# Minibinder variants against a ClbS/DfsB family protein

The starting design is an 85-residue helical minibinder with no reliably predicted position on its target, a bacterial four-helix bundle protein of the ClbS/DfsB family. All structures and binding effects described here are computed, not measured.

Target sequence: MVVPASRSELISGIEKAFSRLCDDLDRVPPESVREAVLEGHVKGTSMSPADLVAYLIGWNEQVLTWHQRRAAGLPDEFPAQGIKWNELGLLAQRYYAEHQDESWASLRLRLADAKRKIMELVEGYSDEELYGSPWYGKWTMGRMISLNTISPYTNARNRIRRWLRDL

Starting binder: MSLVQKLIAILEDENVSTDEYFEAFEQFVEIFEKYADIVDAADDTGDLEAVGITEEEYEEMVDVLIKFDGYERRANRLYHEKFLN

Modelled complex:
Amino acid sequence: MVVPASRSELISGIEKAFSRLCDDLDRVPPESVREAVLEGHVKGTSMSPADLVAYLIGWNEQVLTWHQRRAAGLPDEFPAQGIKWNELGLLAQRYYAEHQDESWASLRLRLADAKRKIMELVEGYSDEELYGSPWYGKWTMGRMISLNTISPYTNARNRIRRWLRDL
Amino acid sequence: MSLVQKLIAILEDENVSTDEYFEAFEQFVEIFEKYADIVDAADDTGDLEAVGITEEEYEEMVDVLIKFDGYERRANRLYHEKFLN
């Protein structure tokens, strides 16, 4: 369930993780959405609930970009344009900055749109395409999708729930 | 130390070898999967006693769920450095 092994499990896992995330995001007080109340993705930094959603949008849209580039025959850009794997802190800051002026409602809609597009992407692949062979290094396509959906949705909702308990 | 705490110590050691990191991370994935199911069940019921865990155990499991993302991203980075460059 948490680490899917089929298209059906991947779809089900994303839906469940996203639904649970949304339930907890609905509990964020409006006055808190831009307050730096959460531990940031870079050790020793802070972020707001809005920054957390921006981070999720960034990674979800990055998945779509990887697939679009490969479909177009363009060179891979992993993890992102101009970013190396040892620079993920810079990437997180880029995602926060790109969305710093968006409302909570706009962020929530954009995340839902990105998730929906990923679901459409997954629906277009077979089990064999998702899990039958390596896609990035040793990781299958399905693994790379769940890494950037199920896992960060689970991480994000648990950060929110921990903070809400302390209120 | 529990197995969970031993694995966390390895995964947070910036100087651990890539092979040692991968071995620890593979075991941590299994723990993550188990804890995610338990936490989901606890959240669904709102009753830790029904799931058979204490509040302290619940918080430790949530901590594992929060830590997983960073450990997985480091695994991807180390794999890229060792096998793809």

Each step makes one mutation in the parent sequence, the best design up to that point, and is compared with it.

## 1. Tyr58Glu

Tyr58, in the binder's third helix, has no assignable partners while the pose is uncertain. Predicted affinity falls when it becomes glutamate. The variant is also poorly placed, so contacts cannot show whether losing the ring or adding the charge is responsible.

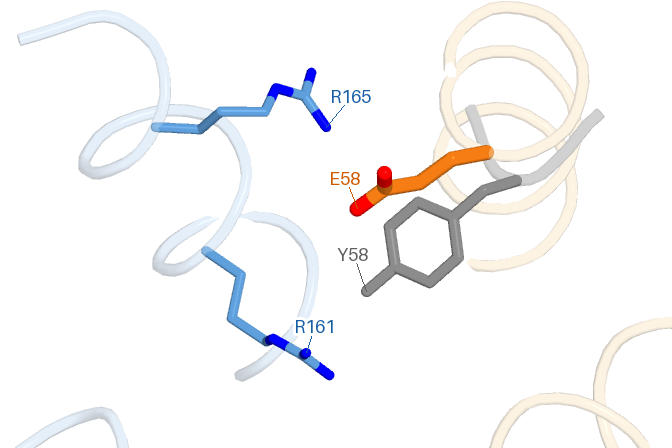
Tyr58Glu, with the old side chain in gray, the new one in orange, and target Arg161 and Arg165 in blue. Throughout, dashed lines are the polar contacts of just the one model drawn; the description keeps to bonds found in a majority of the models.

## 2. Phe25Tyr

This mutation adds a hydroxyl to Phe25, a second-helix residue whose contacts are likewise unknown. Computed binding stays about level. Tyr25 hydrogen-bonds to target Arg143, but that bond apparently adds too little, and the parent sequence stands.

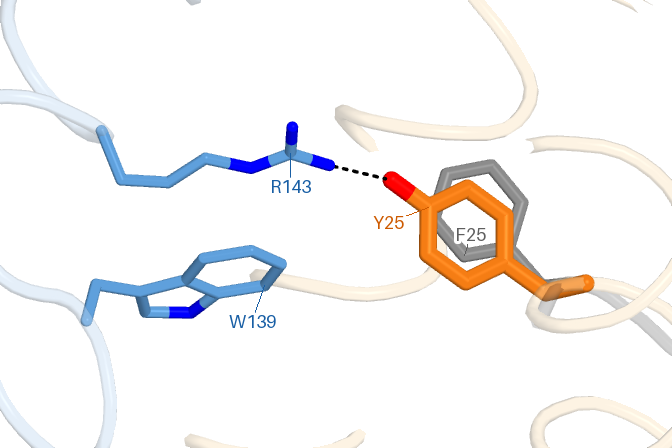
Phe25Tyr with target Trp139 and Arg143.

## 3. Ile66Arg

Ile66, in the third helix and without defined partners, gives way to a long, positively charged arginine. The change is predicted to diminish binding. No dependable pose emerges to explain the loss.

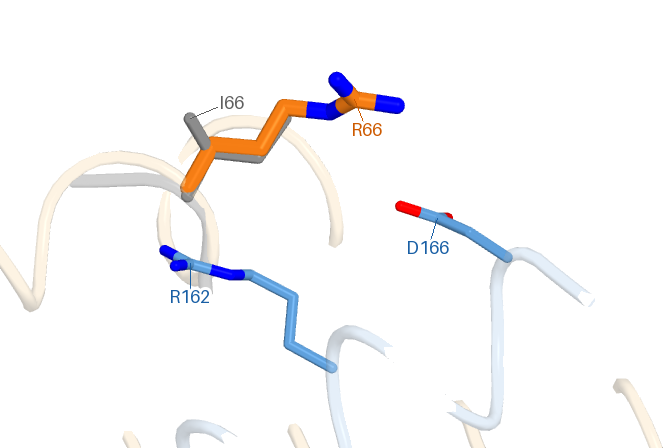
Ile66Arg, with the old binder superimposed on the new pose beside target Arg162 and Asp166.

## 4. Ile66Phe

The same isoleucine now becomes phenylalanine, which is still hydrophobic but aromatic. Computed binding goes down, and the placement remains unresolved. Both replacements are larger than isoleucine, so the position may prefer a compact side chain.

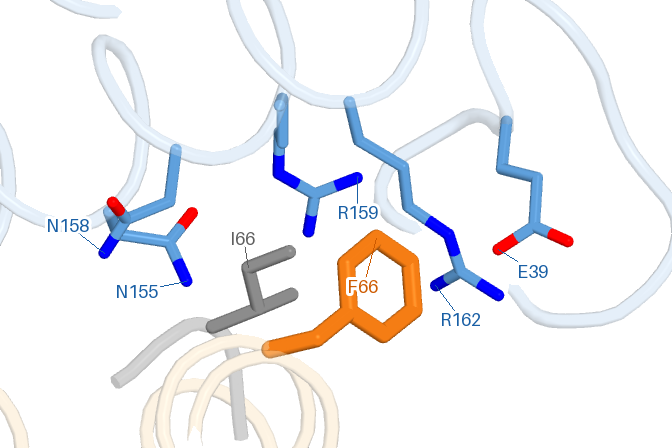
Ile66Phe with target Asn155, Asn158, Arg159 and Arg162.

## 5. Val62Ala

Val62, a turn earlier in the third helix, also lacks assignable contacts. Trimming it to alanine leaves predicted affinity much the same. The binder still finds no settled position, so the step says little about this side chain, and valine stays.

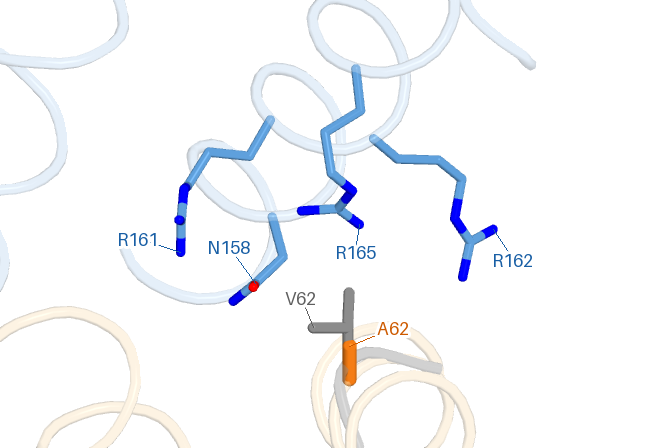
Val62Ala with target Asn158, Arg161, Arg162 and Arg165.

## 6. Asp43Glu

In the second helix, Asp43, whose partners are undetermined, gains a methylene group and keeps its charge. Computed binding hardly moves. Glu43 forms salt bridges with target Arg157 and Arg161 and rests against the latter. The charges are complementary, but the longer reach seems to offer no advantage, and aspartate remains.

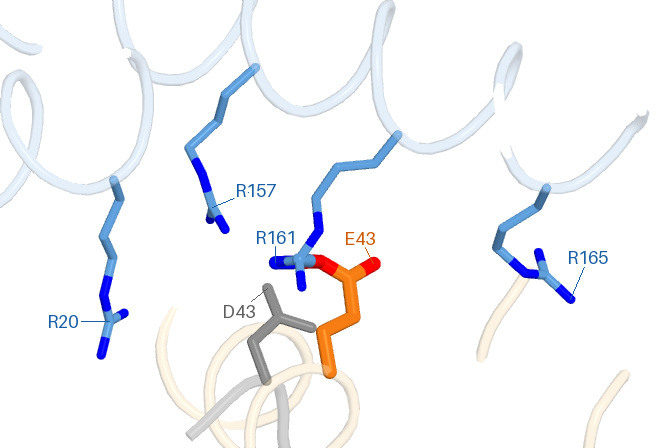
Asp43Glu with target Arg20, Arg157, Arg161 and Arg165.

## 7. Phe83Tyr

Phe83 lies near the end of the third helix, with no established contacts, and here gains a hydroxyl. Predicted affinity rises, and the variant becomes the parent sequence. The binder now has a pose from which contacts can be read, yet Tyr83 makes no consistent contact with the target. Its effect may be indirect, since the contacts do not explain it.

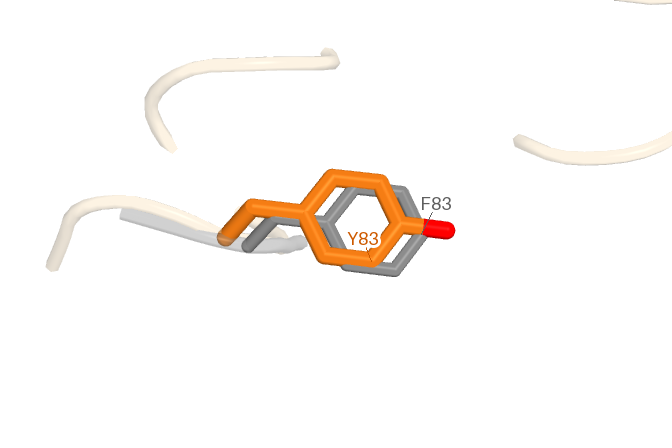
Phe83Tyr, with no target residue near enough to be drawn.

## 8. Asp40Glu

Asp40, in the second helix, lies against target Arg20 and forms salt bridges with Arg20 and Arg157. Lengthening it to glutamate has little effect on computed binding.

Glu40 keeps the Arg20 bridge and pairs with target Lys16 in place of Arg157. Elsewhere, hydrogen bonds from binder Asp69 to target Tyr55 and from binder Glu72 to target Ser151 disappear. The longer acid seems to exchange partners without net benefit, and is not kept.

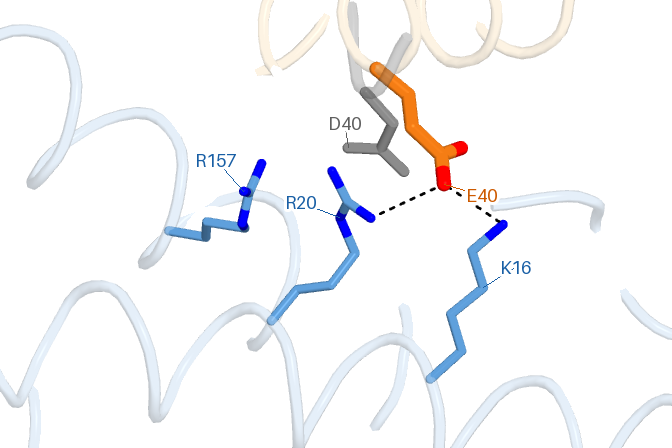
Asp40Glu with target Lys16, Arg20 and Arg157.

## 9. His80Pro

His80, late in the third helix, touches target Trp85 and hydrogen-bonds to Tyr136. With proline in its place, predicted affinity falls. The binder no longer holds a reliable pose. Proline lacks a backbone amide hydrogen and tends to kink helices, so it probably distorts the segment facing these aromatic residues.

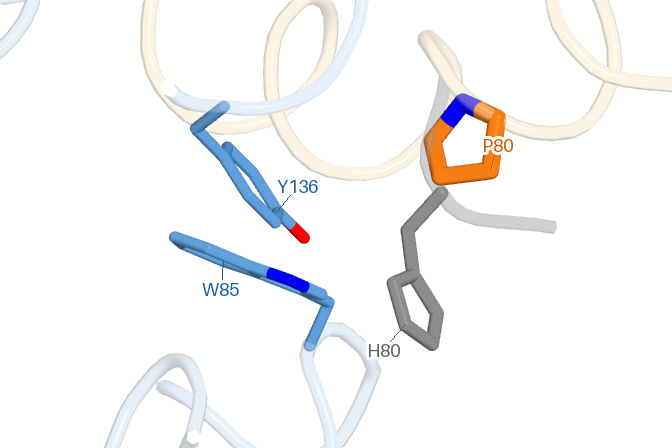
His80Pro with target Trp85 and Tyr136.

## 10. Asp40Asn

Asp40, the salt-bridge partner of target Arg20 and Arg157, becomes a neutral amide of similar size. Computed binding goes up, and the mutation joins Phe83Tyr in the parent sequence.

Asn40 still leans on Arg20, but the salt bridges are gone. New contacts appear along the third helix: binder Asp69 meets target Pro152, binder Arg73 hydrogen-bonds to the backbone of target Leu147, and binder His80 rests on target Tyr136. Because glutamate brings no gain here, removing the charge may be what lets the binder settle more favorably.

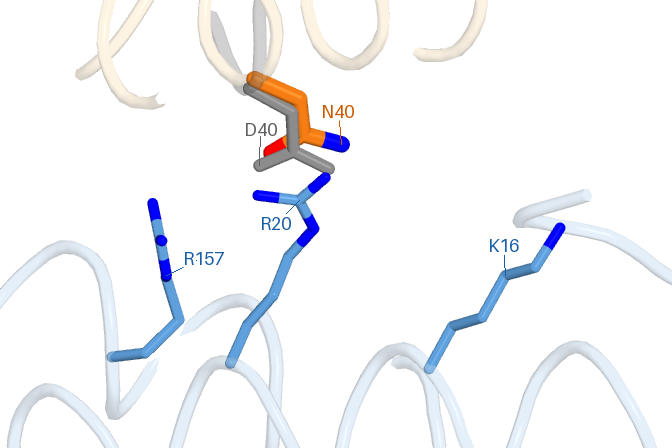
Asp40Asn with target Lys16, Arg20 and Arg157.

## 11. Asn76Leu

Asn76, in the third helix, sits against target Trp139 and Leu147. Replacing it with leucine is predicted to boost binding greatly, and the mutation is carried forward.

Leu76 keeps those neighbors and also reaches target Trp85, Tyr136 and Met144, occupying a largely nonpolar patch. Farther away, binder Phe22 meets target Lys138, binder Phe32 meets target Val3, and binder Tyr58 hydrogen-bonds to target Arg165. The packing that Asp69 and His80 gained in step 10 is lost. Fuller contact with the patch is a plausible cause of the gain, as is leucine's much greater helix propensity compared with asparagine.

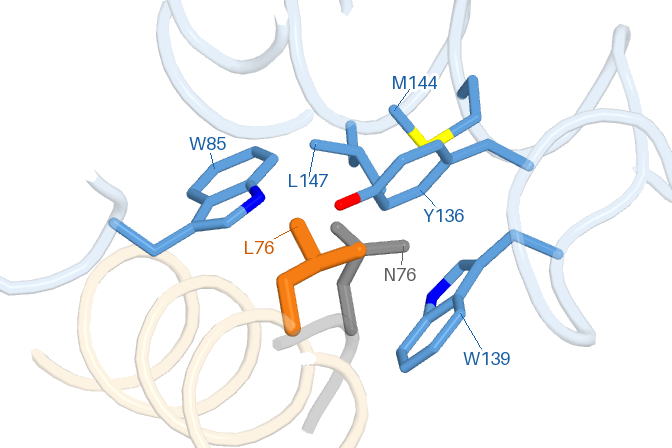
Asn76Leu with target Trp85, Tyr136, Trp139, Met144 and Leu147.

## 12. Arg73Tyr

Arg73, a turn earlier in the same helix, lies against target Trp59 and Leu88, and hydrogen-bonds to Asn148 and the Leu147 backbone. Predicted affinity is essentially unchanged with tyrosine.

Tyr73 retains the packing and the Asn148 bond, and touches target Trp85 and Leu147 while giving up the backbone bond. Contacts also shift around target Ser151, Thr154, Asn155 and Asn158. Both side chains combine a broad packing surface with a polar tip, which may make them interchangeable here. Arginine stays.

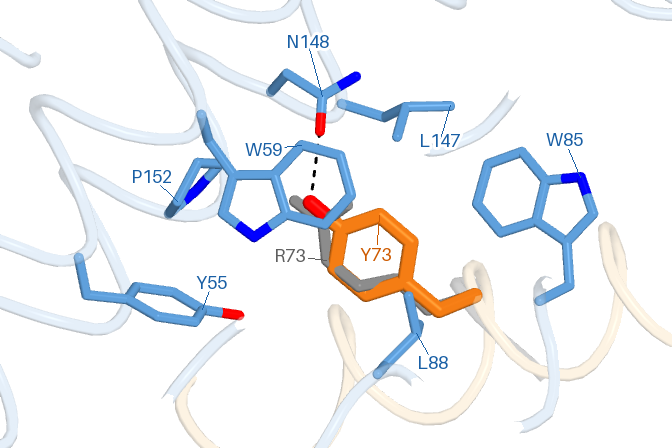
Arg73Tyr with target Trp59, Trp85, Leu88, Leu147 and Asn148.

## 13. His80Glu

His80, still touching target Trp85 and bonded to Tyr136, now becomes glutamate. Computed binding holds steady, so histidine is retained.

Glu80 rests on Trp85 and hydrogen-bonds to its backbone, while binder Leu84 loses touch with target Gly137. One hydrogen bond may compensate for the other. This tolerance supports the idea that proline's penalty comes from the helix backbone more than from the loss of histidine.

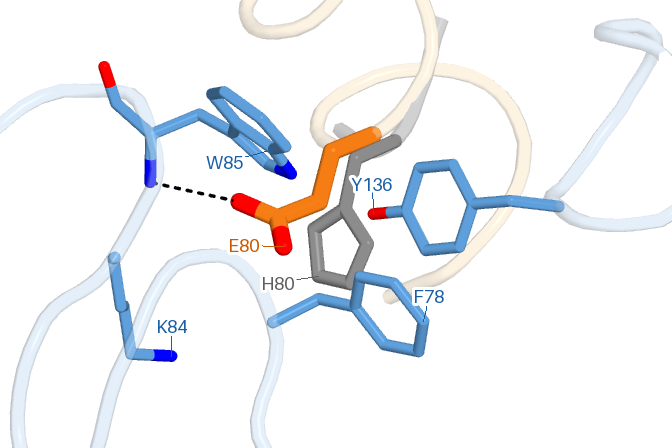
His80Glu with target Phe78, Lys84, Trp85 and Tyr136.

## 14. Leu76Glu

Leu76 is surrounded by target Trp85, Tyr136, Trp139, Met144 and Leu147. Putting a charged glutamate there makes little difference to predicted affinity, and the parent sequence keeps leucine.

Glu76 touches only Trp85 and Trp139. Binder Phe68 and Asp69 gain contacts with target Leu147 and Ser151, respectively, while binder Glu72 loses its salt bridge to target Arg143 and binder Arg73 its backbone bond to Leu147. Hydrophobicity alone therefore seems not to explain step 11. Leucine and glutamate both reach Trp85 and both favor helices more than asparagine does, and either property could matter.

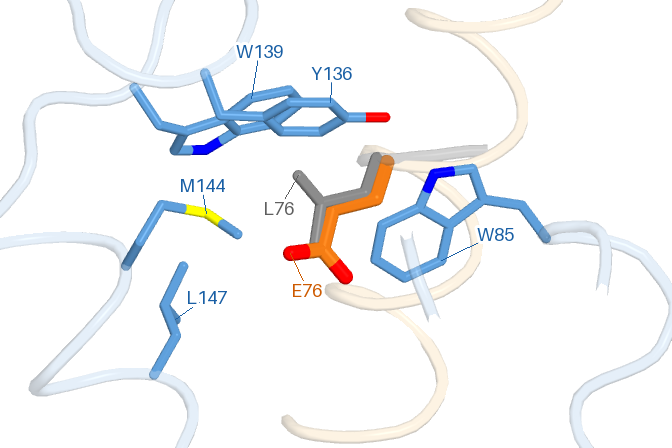
Leu76Glu with target Trp85, Tyr136, Trp139, Met144 and Leu147.

## 15. Phe22Gln

Phe22, in the second helix, rests against the target loop residues Lys138 and Trp139. Swapping it for glutamine leaves computed binding about where it was.

Gln22 hydrogen-bonds to Lys138, and binder Glu26 gains a salt bridge to the same lysine. Binder Leu65 and Phe68 lose contact with target Thr154 and Ser151, respectively. Polar interactions appear to substitute for aromatic packing without surpassing it, and the mutation is not kept.

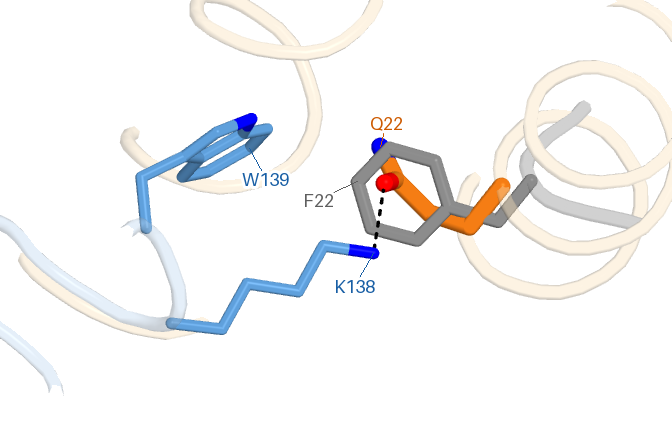
Phe22Gln with target Lys138 and Trp139.

## 16. Val29Leu

Val29, in the second helix, touches Val3 near the target's amino terminus. With the larger leucine, predicted affinity neither rises nor falls appreciably. Leu29 meets the same valine and finds no new partner, so the extra carbon seems to contribute little.

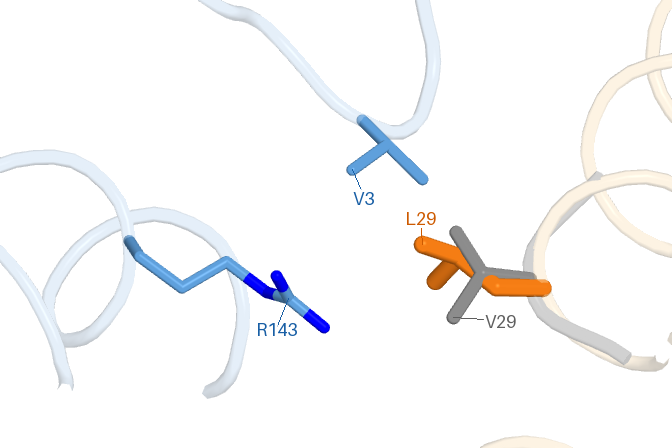
Val29Leu with target Val3 and Arg143.

## The final design and what the target wants

The best design is the variant from step 11, Asp40Asn+Asn76Leu+Phe83Tyr. Its computed binding is far above that of the starting design, and its interface is predicted with confidence.

Final binder: MSLVQKLIAILEDENVSTDEYFEAFEQFVEIFEKYADIVNAADDTGDLEAVGITEEEYEEMVDVLIKFDGYERRALRLYHEKYLN

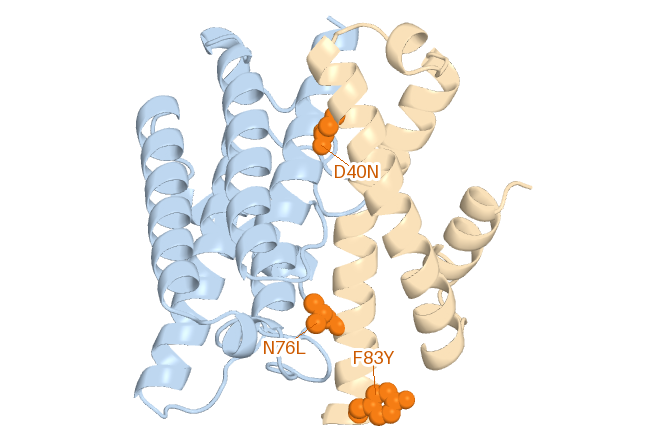
The final complex, with the target in pale blue, the binder in pale orange, and the side chains changed by Asp40Asn+Asn76Leu+Phe83Tyr as orange spheres.

The predictions favor an intact third helix laid against the target's aromatic patch around Trp85, Tyr136 and Trp139. Binder position 76 does best with a helix-friendly side chain that reaches Trp85, either leucine or glutamate. Position 73 accepts arginine or tyrosine, and position 80 histidine or glutamate, each combining packing with hydrogen bonding. Tyrosine is preferred to phenylalanine at 83, for reasons the contacts leave open.

On the binder's second helix, position 22 can meet target Lys138 with a ring or an amide, and valine or leucine at 29 covers target Val3. Binder Asp43, Asp44, Glu59 and Asp63 pair with the target's arginines in the model, although no step tests removing their charges. Salt bridges are not favored everywhere: beside target Arg20, neutral Asn40 outranks the acidic alternatives.

The predictions argue against proline at binder position 80 and asparagine at 76. They also disfavor glutamate at 58 and arginine or phenylalanine at 66, though those comparisons come from a binder without a settled pose.